# Mutations in a minibinder and their predicted effects on binding

The target is the Ser-Thr-rich glycosyl-phosphatidyl-inositol-anchored membrane family-domain-containing protein from Agaricales.

Target sequence: MKFFATLLASSFTVATVAAQFGSALVINTPARLVEGQSALLTWSGGVAPYELSVQAGNAPGKTLEDLGKQDGTSFTWQVDIAAGTSVEFEVVDSAGSVAQSAAVTIQ

Starting binder sequence: SMEIYRKIAKTEERIARFEEILAVLEAALKKAEKKGSSKAYIRFIKKLIRMTEEQLYLLGRRLARLEAEA

A model of the two together, with the target as the first chain:
């Protein structure tokens, strides 16, 4: 943030902030994940296209699996991570907004 | 790789934007409370603050992951 931009007052008002949150990016937490089965991952909001990934659920660290660019708002994931692993899903939209699911332990 | 550093820079820029938004909302809340604005309006500003704080939390986690991968 540049000093000059701050001094000219922010271009944000309560109303413009509220409008930004009206289409917020949200990714749904799958109810159940089973190694060797498919799971439907779904999200809504934000600006397409998206980047979808599987993250380690219990620590900041590494992307476990990059599921790549998504033009739509759903993806059928083949659960190929070992049972007992805690995962969470992260979606990033083309505007840079981030959403993540709650952690789910793979069965 | 160059891609990870590009993602870090984008994430940092987004964090700065939401920090600016948070400052605007906190100033608006103080002003609304001093003026005795309606309870509904004050709750609404507080909701926007919570949503902004959640974005900052998620972006902070993303930044930590990206930095660990770099």
């Amino acid at each position: 943030m540049k000093f000059f931009a701050t001094l000219l007052a922010s271009s944000f008002t309560v109303a413009t902030v509220a409008a930004q949150f009206g289409s917020a990016l949200v990714i749904n937490t799958p109810a159940r994940l089973v190694e060797g089965q498919s799971a439907l991952l779904t999200w809504s909001g934000g600006v397409a296209p998206y980047e979808l990934s599987v993250q380690a659920g219990n620590a900041p660290g590494k992307t476990l699996e990059d599921l790549g660019k998504q033009d739509g708002t759903s993806f059928t994931w083949q659960v190929d991570i070992a049972a007992g692993t805690s995962v969470e899903f992260e979606v990033v939209d083309s505007a840079g907004s981030v959403a993540q699911s709650a952690a789910v332990t793979i069965q | 790789s160059m891609e990870i550093y590009r993602k870090i820079a984008k994430t940092e820029e987004r964090i700065a934007r939401f920090e600016e938004i948070l400052a605007v909302l906190e100033a608006a809340l103080k002003k609304a409370e001093k003026k005795g604005s309606s309870k509904a309006y004050i709750r609404f500003i507080k909701k926007l603050i919570r949503m902004t704080e959640e974005q900052l939390y998620l972006l902070g986690r993303r930044l930590a992951r990206l930095e660990a991968e770099a």

All structures and binding changes reported here are computed predictions, not measurements.

## 1. Mutant T52F

The modeled complex suggests that T52F, in binder helix 2, loosens binding relative to the parent, the best design so far. Thr52 only grazes target Phe21, and with phenylalanine there the binder cannot be placed reliably. The site may lack room for an aromatic ring.

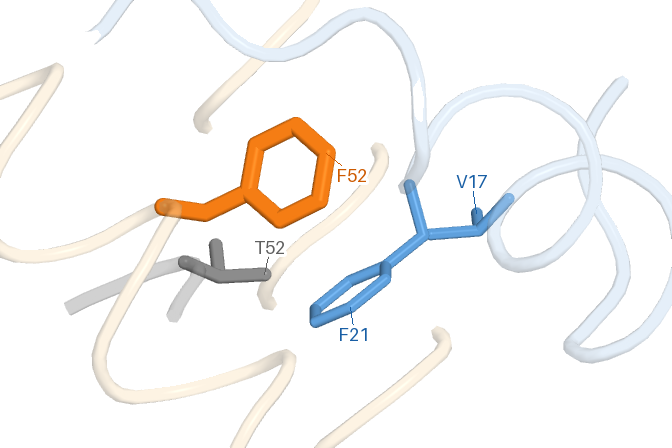
T52F beside target Val17 and Phe21, with the old side chain in gray, the new one in orange and target residues in blue. Here and below, any dashes link polar atoms that lie close in one sampled model; the text counts only contacts that most of the models share.

## 2. Mutant E20F, T52Y, R65Y

With E20F in helix 1 and T52Y and R65Y in helix 2, predicted binding goes down sharply. In the parent, Glu20 hydrogen-bonds to target Ser10 and Arg65 forms a salt bridge with target Glu90. The mutant, whose placement is uncertain, removes both charges and again puts a ring at position 52. Any of these could contribute.

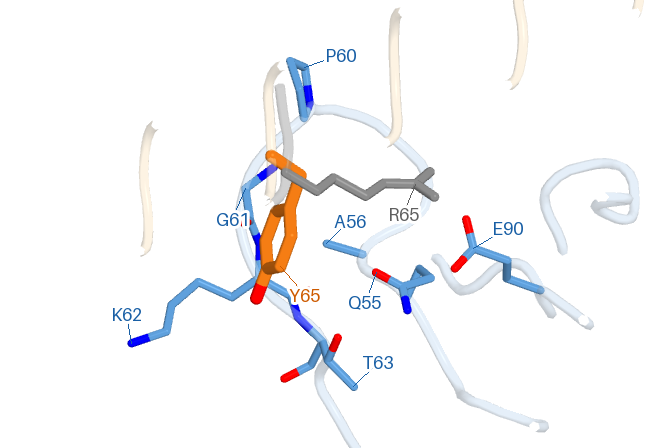
R65Y overlaid on the parent's pose, near target Gln55, Pro60, Gly61 and Glu90.

## 3. Mutant K10R

The predicted binding verdict for K10R, in helix 1, is steady. Lys10 has no consistent target contact, and arginine only brushes target Ser94. Keeping the same charge at a peripheral site seems to matter little, and the parent is retained.

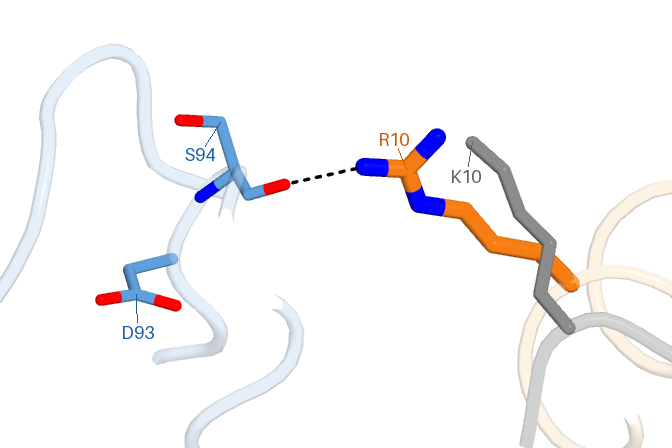
K10R with target Asp93 and Ser94.

## 4. Mutant I45P

Modeling suggests that I45P, in helix 2, weakens binding. Ile45 touches target Val14 only lightly, yet the mutant has no dependable binding arrangement. Proline disfavors helices, but simply losing a bulky hydrophobic side chain could also be responsible.

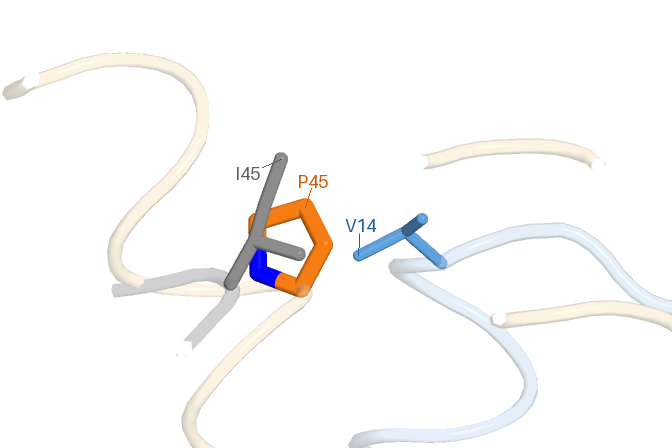
I45P with target Val14.

## 5. Mutant K7M, Y41F, F44I

With K7M in helix 1 and Y41F and F44I in helix 2, expected binding goes down. Methionine cannot maintain the salt bridge from Lys7 to target Glu51. In the parent, Tyr41 skims target Val14, while Phe44 rests against Val14 and Ala18. The new contacts are uncertain, and the three effects cannot be separated.

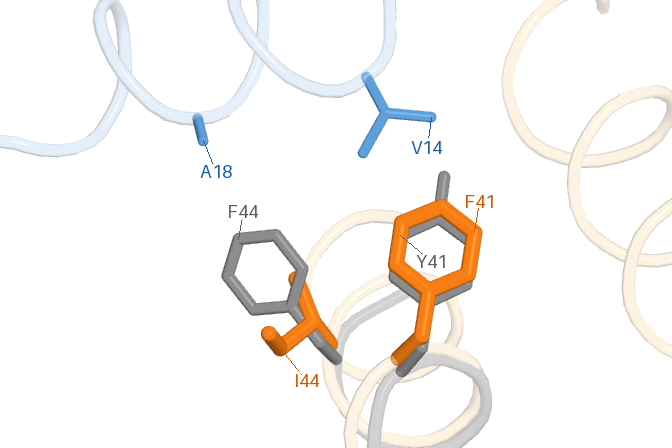
Y41F and F44I overlaid on the parent's pose, with target Val14 and Ala18.

## 6. Mutant E69S

For E69S, at the end of helix 2, the computed verdict is essentially unchanged binding. The shorter serine loses the hydrogen bond to target Thr63, while binder Glu3 no longer sits near the like-charged target Glu51. Either the bond is dispensable or the changes offset each other. The parent is kept.

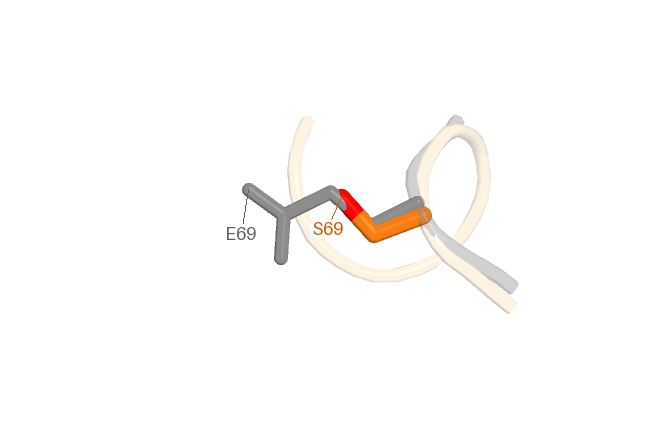
E69S with the parent overlaid on the new pose and no target residue close enough to draw.

## 7. Mutant I45A

The model indicates that I45A loosens binding. As with proline, no reliable complex emerges. Because alanine suits helices, the shared loss of isoleucine's bulk is a likelier cause than backbone strain alone, although the faint contact with target Val14 hardly explains it.

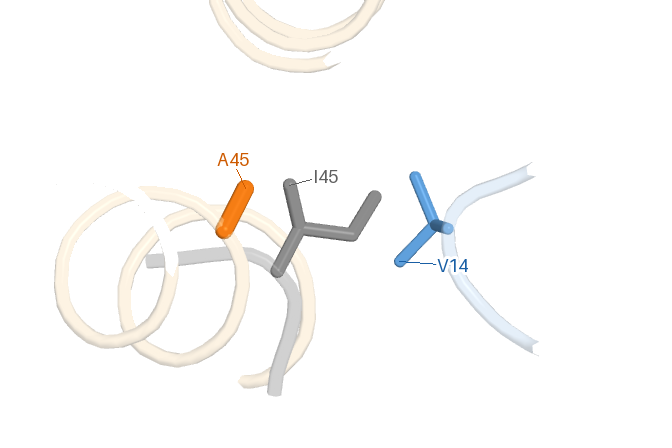
I45A with target Val14.

## 8. Mutant R14N

With R14N, in helix 1, predicted binding goes up. Arg14 lies against target Gly96 and Ser97 and hydrogen-bonds to the latter, whereas asparagine keeps only the Gly96 contact. The gains appear elsewhere: binder Lys7 forms a salt bridge with target Asp66, binder Arg17 hydrogen-bonds to the backbone of target Ala95, and binder Gln55 meets target Phe21. A shorter side chain may let the helices seat better. R14N is carried forward.

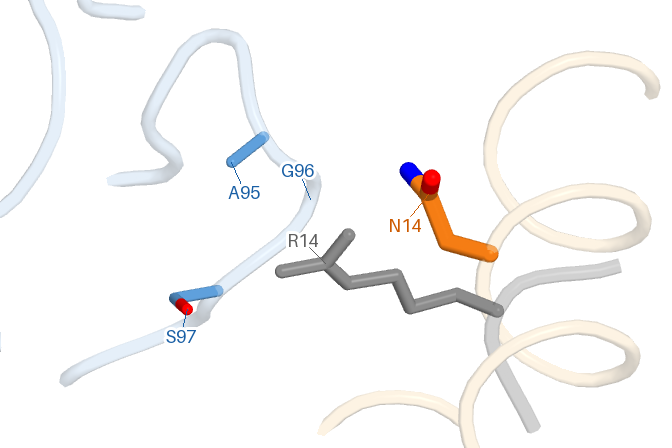
R14N with target Ala95, Gly96 and Ser97.

## 9. Mutant A28E, L48E, R65N

The predicted verdict for A28E in helix 1 with L48E and R65N in helix 2 is much worse binding. Glu28 presses on target Val14, which alanine only grazed, and Glu48 loses leucine's close fit against target Val17 and Ala18. Asn65 gives up the salt bridge to target Glu90 and a hydrogen bond to target Gln55. Both the charges on a hydrophobic surface and the lost ion pair are plausible causes.

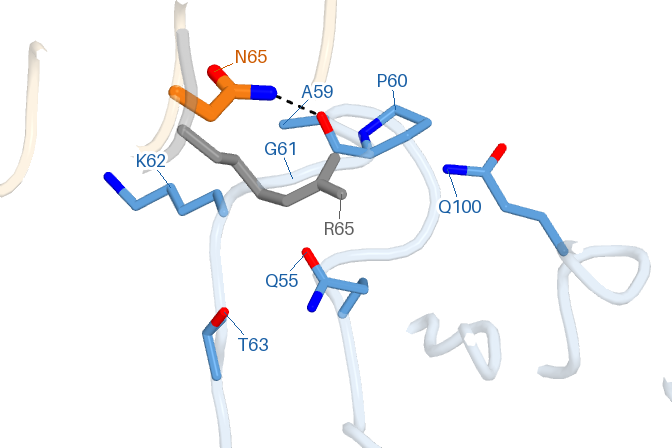
R65N with target Gln55, Pro60, Gly61 and Lys62.

## 10. Mutant I21M, F44L, L58M

The modeled complex suggests that I21M in helix 1, with F44L and L58M in helix 2, tightens binding. Met21 retains target Phe12 and Val17 and also reaches Gln20 and Phe21. Met58 adds target Ala99 to the existing Val98 and Gln100 contacts. Leu44, by contrast, leaves target Ala18 and scarcely reaches Val14, and salt bridges to target Glu51 and Glu88 disappear elsewhere. The reach of the flexible methionines may outweigh these losses, though no mutation is tested alone. All three enter the parent.

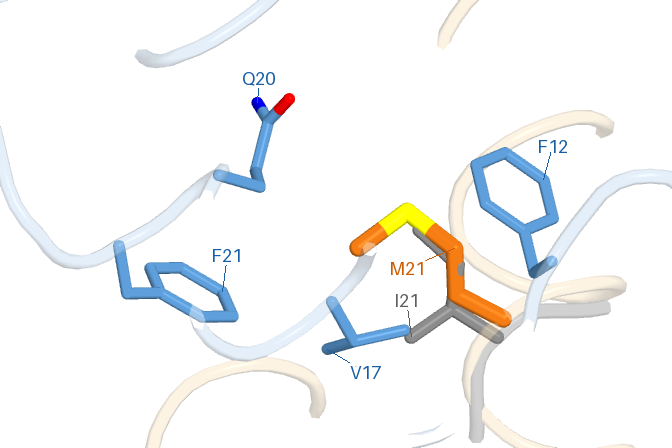
I21M with target Phe12, Val17, Gln20 and Phe21.

## 11. Mutant K7V, L25Q, R61V

With K7V and L25Q in helix 1 and R61V in helix 2, computed binding falls steeply, and the binder's position becomes uncertain. Valine cannot replace the salt bridge from Lys7 to target Asp66, and glutamine puts a polar group where Leu25 covers target Val14 and Val17. These seem likelier causes than losing Arg61, which only brushes target Gln100.

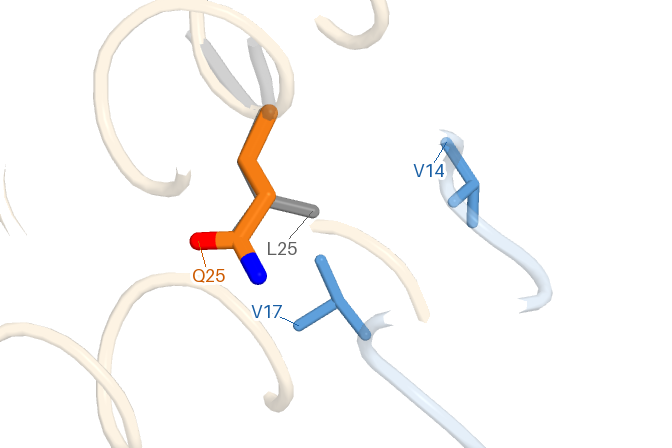
L25Q overlaid on the parent's pose, with target Val14 and Val17.

## 12. Mutant L59N

The predicted verdict for L59N, in helix 2, is improved binding. Leucine's contact with target Val98 gives way to a hydrogen bond to the backbone of target Gly96, and binder Leu48 now reaches target Phe21. A small amide apparently suits this spot, where glycine leaves the backbone accessible. L59N is carried forward.

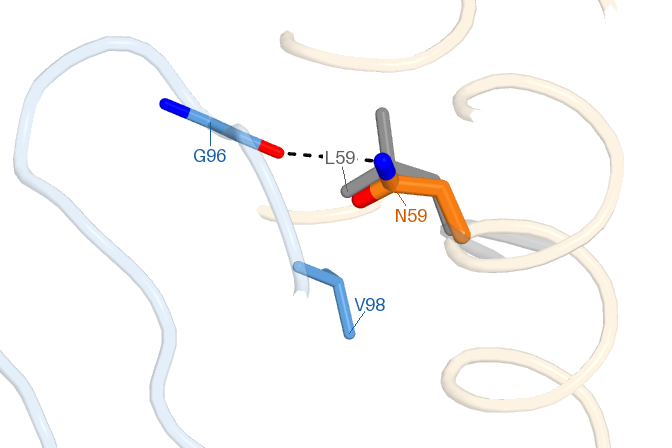
L59N with target Gly96 and Val98.

## 13. Mutant F18V, Q55L, E69I

Modeling suggests that F18V in helix 1, with Q55L and E69I in helix 2, greatly loosens binding. Val18 loses phenylalanine's contact with target Gly96. Leu55 still meets target Phe21 and Ser97 but lacks glutamine's hydrogen bond to the Val98 backbone, and Ile69 loses the bonds to target Thr63. Since E69S is tolerated in an earlier parent, positions 18 and 55 are the stronger suspects.

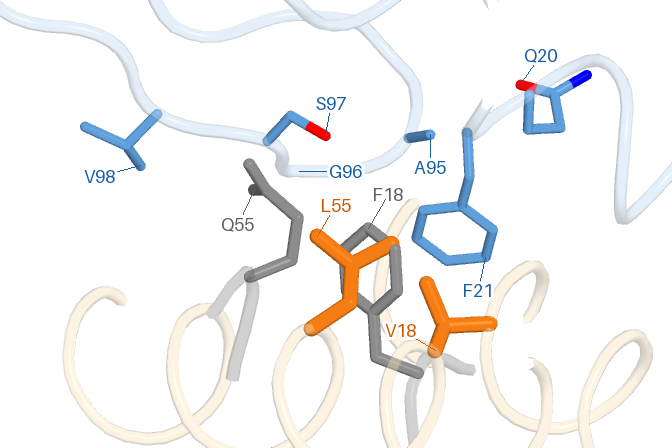
Q55L and F18V with target Phe21, Gly96, Ser97 and Val98.

## 14. Mutant Q55A

With Q55A alone, predicted binding goes down. Alanine loses the contacts with target Phe21 and Ser97 and the hydrogen bond to the Val98 backbone. Binder Leu48 also parts from target Phe21. Glutamine appears to supply both the length and the polar tip needed to link the target's helix and strand.

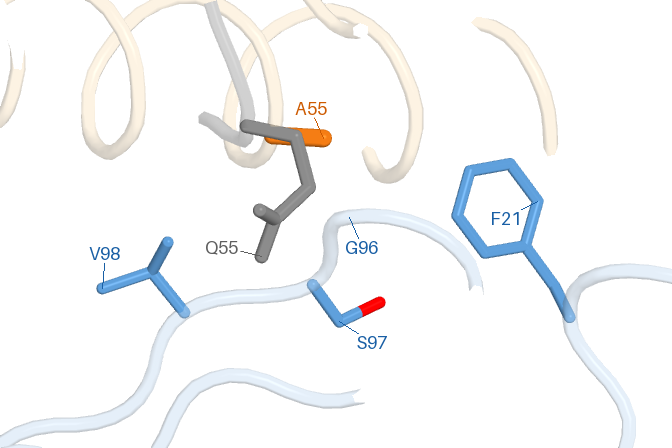
Q55A with target Phe21, Gly96, Ser97 and Val98.

## 15. Mutant E20G, L48I, M58F

For E20G in helix 1 with L48I and M58F in helix 2, the computed verdict is weaker binding. Gly20 loses the hydrogen bond to target Ser10 and most contact with Phe12. Ile48 keeps leucine's partners, whereas Phe58 loses target Ala99. Binder Tyr41 and Ile45 also slip off target Val14. Reduced packing and glycine's poor helix propensity may both contribute.

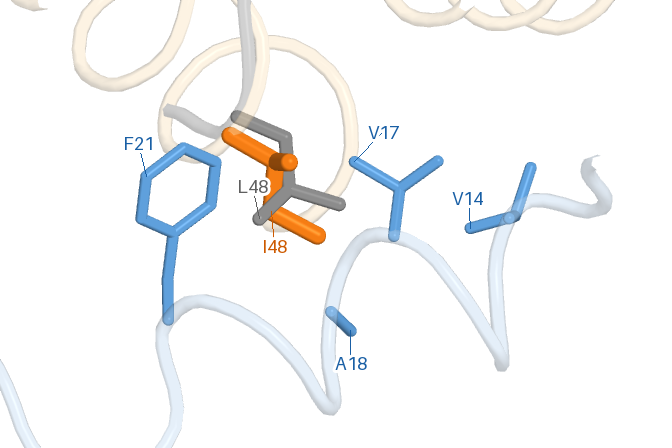
L48I with target Val14, Val17, Ala18 and Phe21.

## 16. Mutant N14D, R17K, R61M

The modeled complex suggests that N14D and R17K in helix 1, with R61M in helix 2, leave binding about the same. Asp14 still meets target Gly96, and Lys17 preserves the contact with target Phe12 and the bond to the Ala95 backbone. Met61 loses only a marginal contact. Similar size at 14 and the same charge at 17 probably preserve the fit, and the parent is retained.

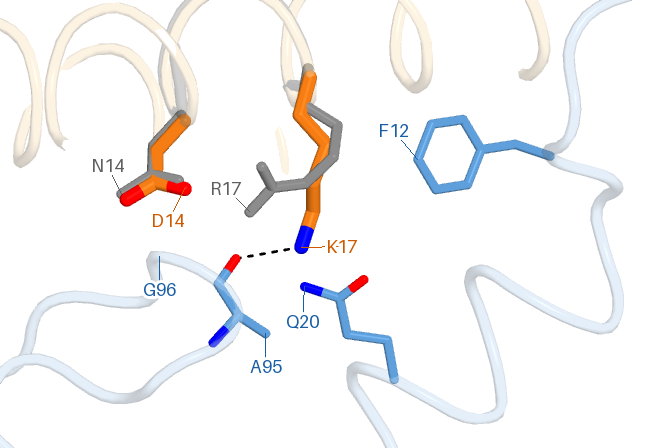
R17K and N14D with target Phe12, Gln20, Ala95 and Gly96.

## Final design and target preferences

The best design is mutant 12, which carries R14N, I21M, F44L, L58M and L59N. Its interface is modeled with confidence, and its predicted binding is far better than that of the starting binder.

Final binder sequence: SMEIYRKIAKTEENIARFEEMLAVLEAALKKAEKKGSSKAYIRLIKKLIRMTEEQLYMNGRRLARLEAEA

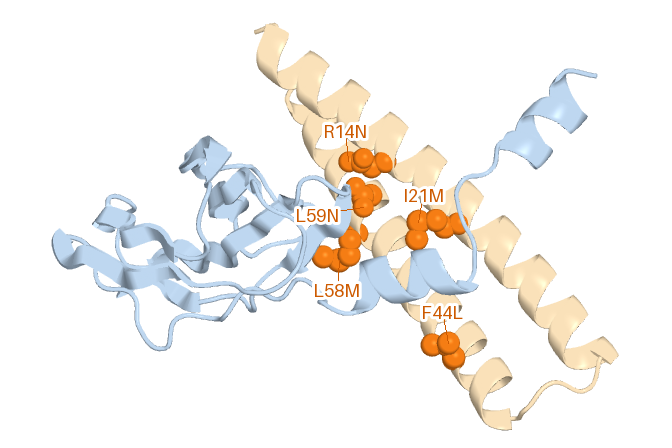
The final complex, with the target in pale blue, the binder in pale orange and the mutated side chains as orange spheres.

The predictions favor hydrophobic coverage of target Phe12, Val14, Val17, Ala18 and Phe21, supplied by binder residues including Met21, Leu25, Ile45 and Leu48. Along target Ala95 to Gln100, they favor a compact polar residue at binder position 14, hydrogen bonds to the target backbone from Gln55, Asn59 and arginine or lysine at 17, and packing from Phe18 and Met58. Around this core, the best model pairs binder Arg62 and Arg65 with target Glu90, binder Lys7 with target Asp66, and binder Glu20 with target Ser10. Single mutations support the choices at 14, 45, 55 and 59, while the rest are inferred from combined mutations or contacts alone.

The predictions disfavor aromatic rings at binder position 52, proline or alanine at 45, and removal of the amide at 55. Less directly, they argue against polar or charged residues at 25 and 48, and against giving up Lys7, Glu20 or Arg65.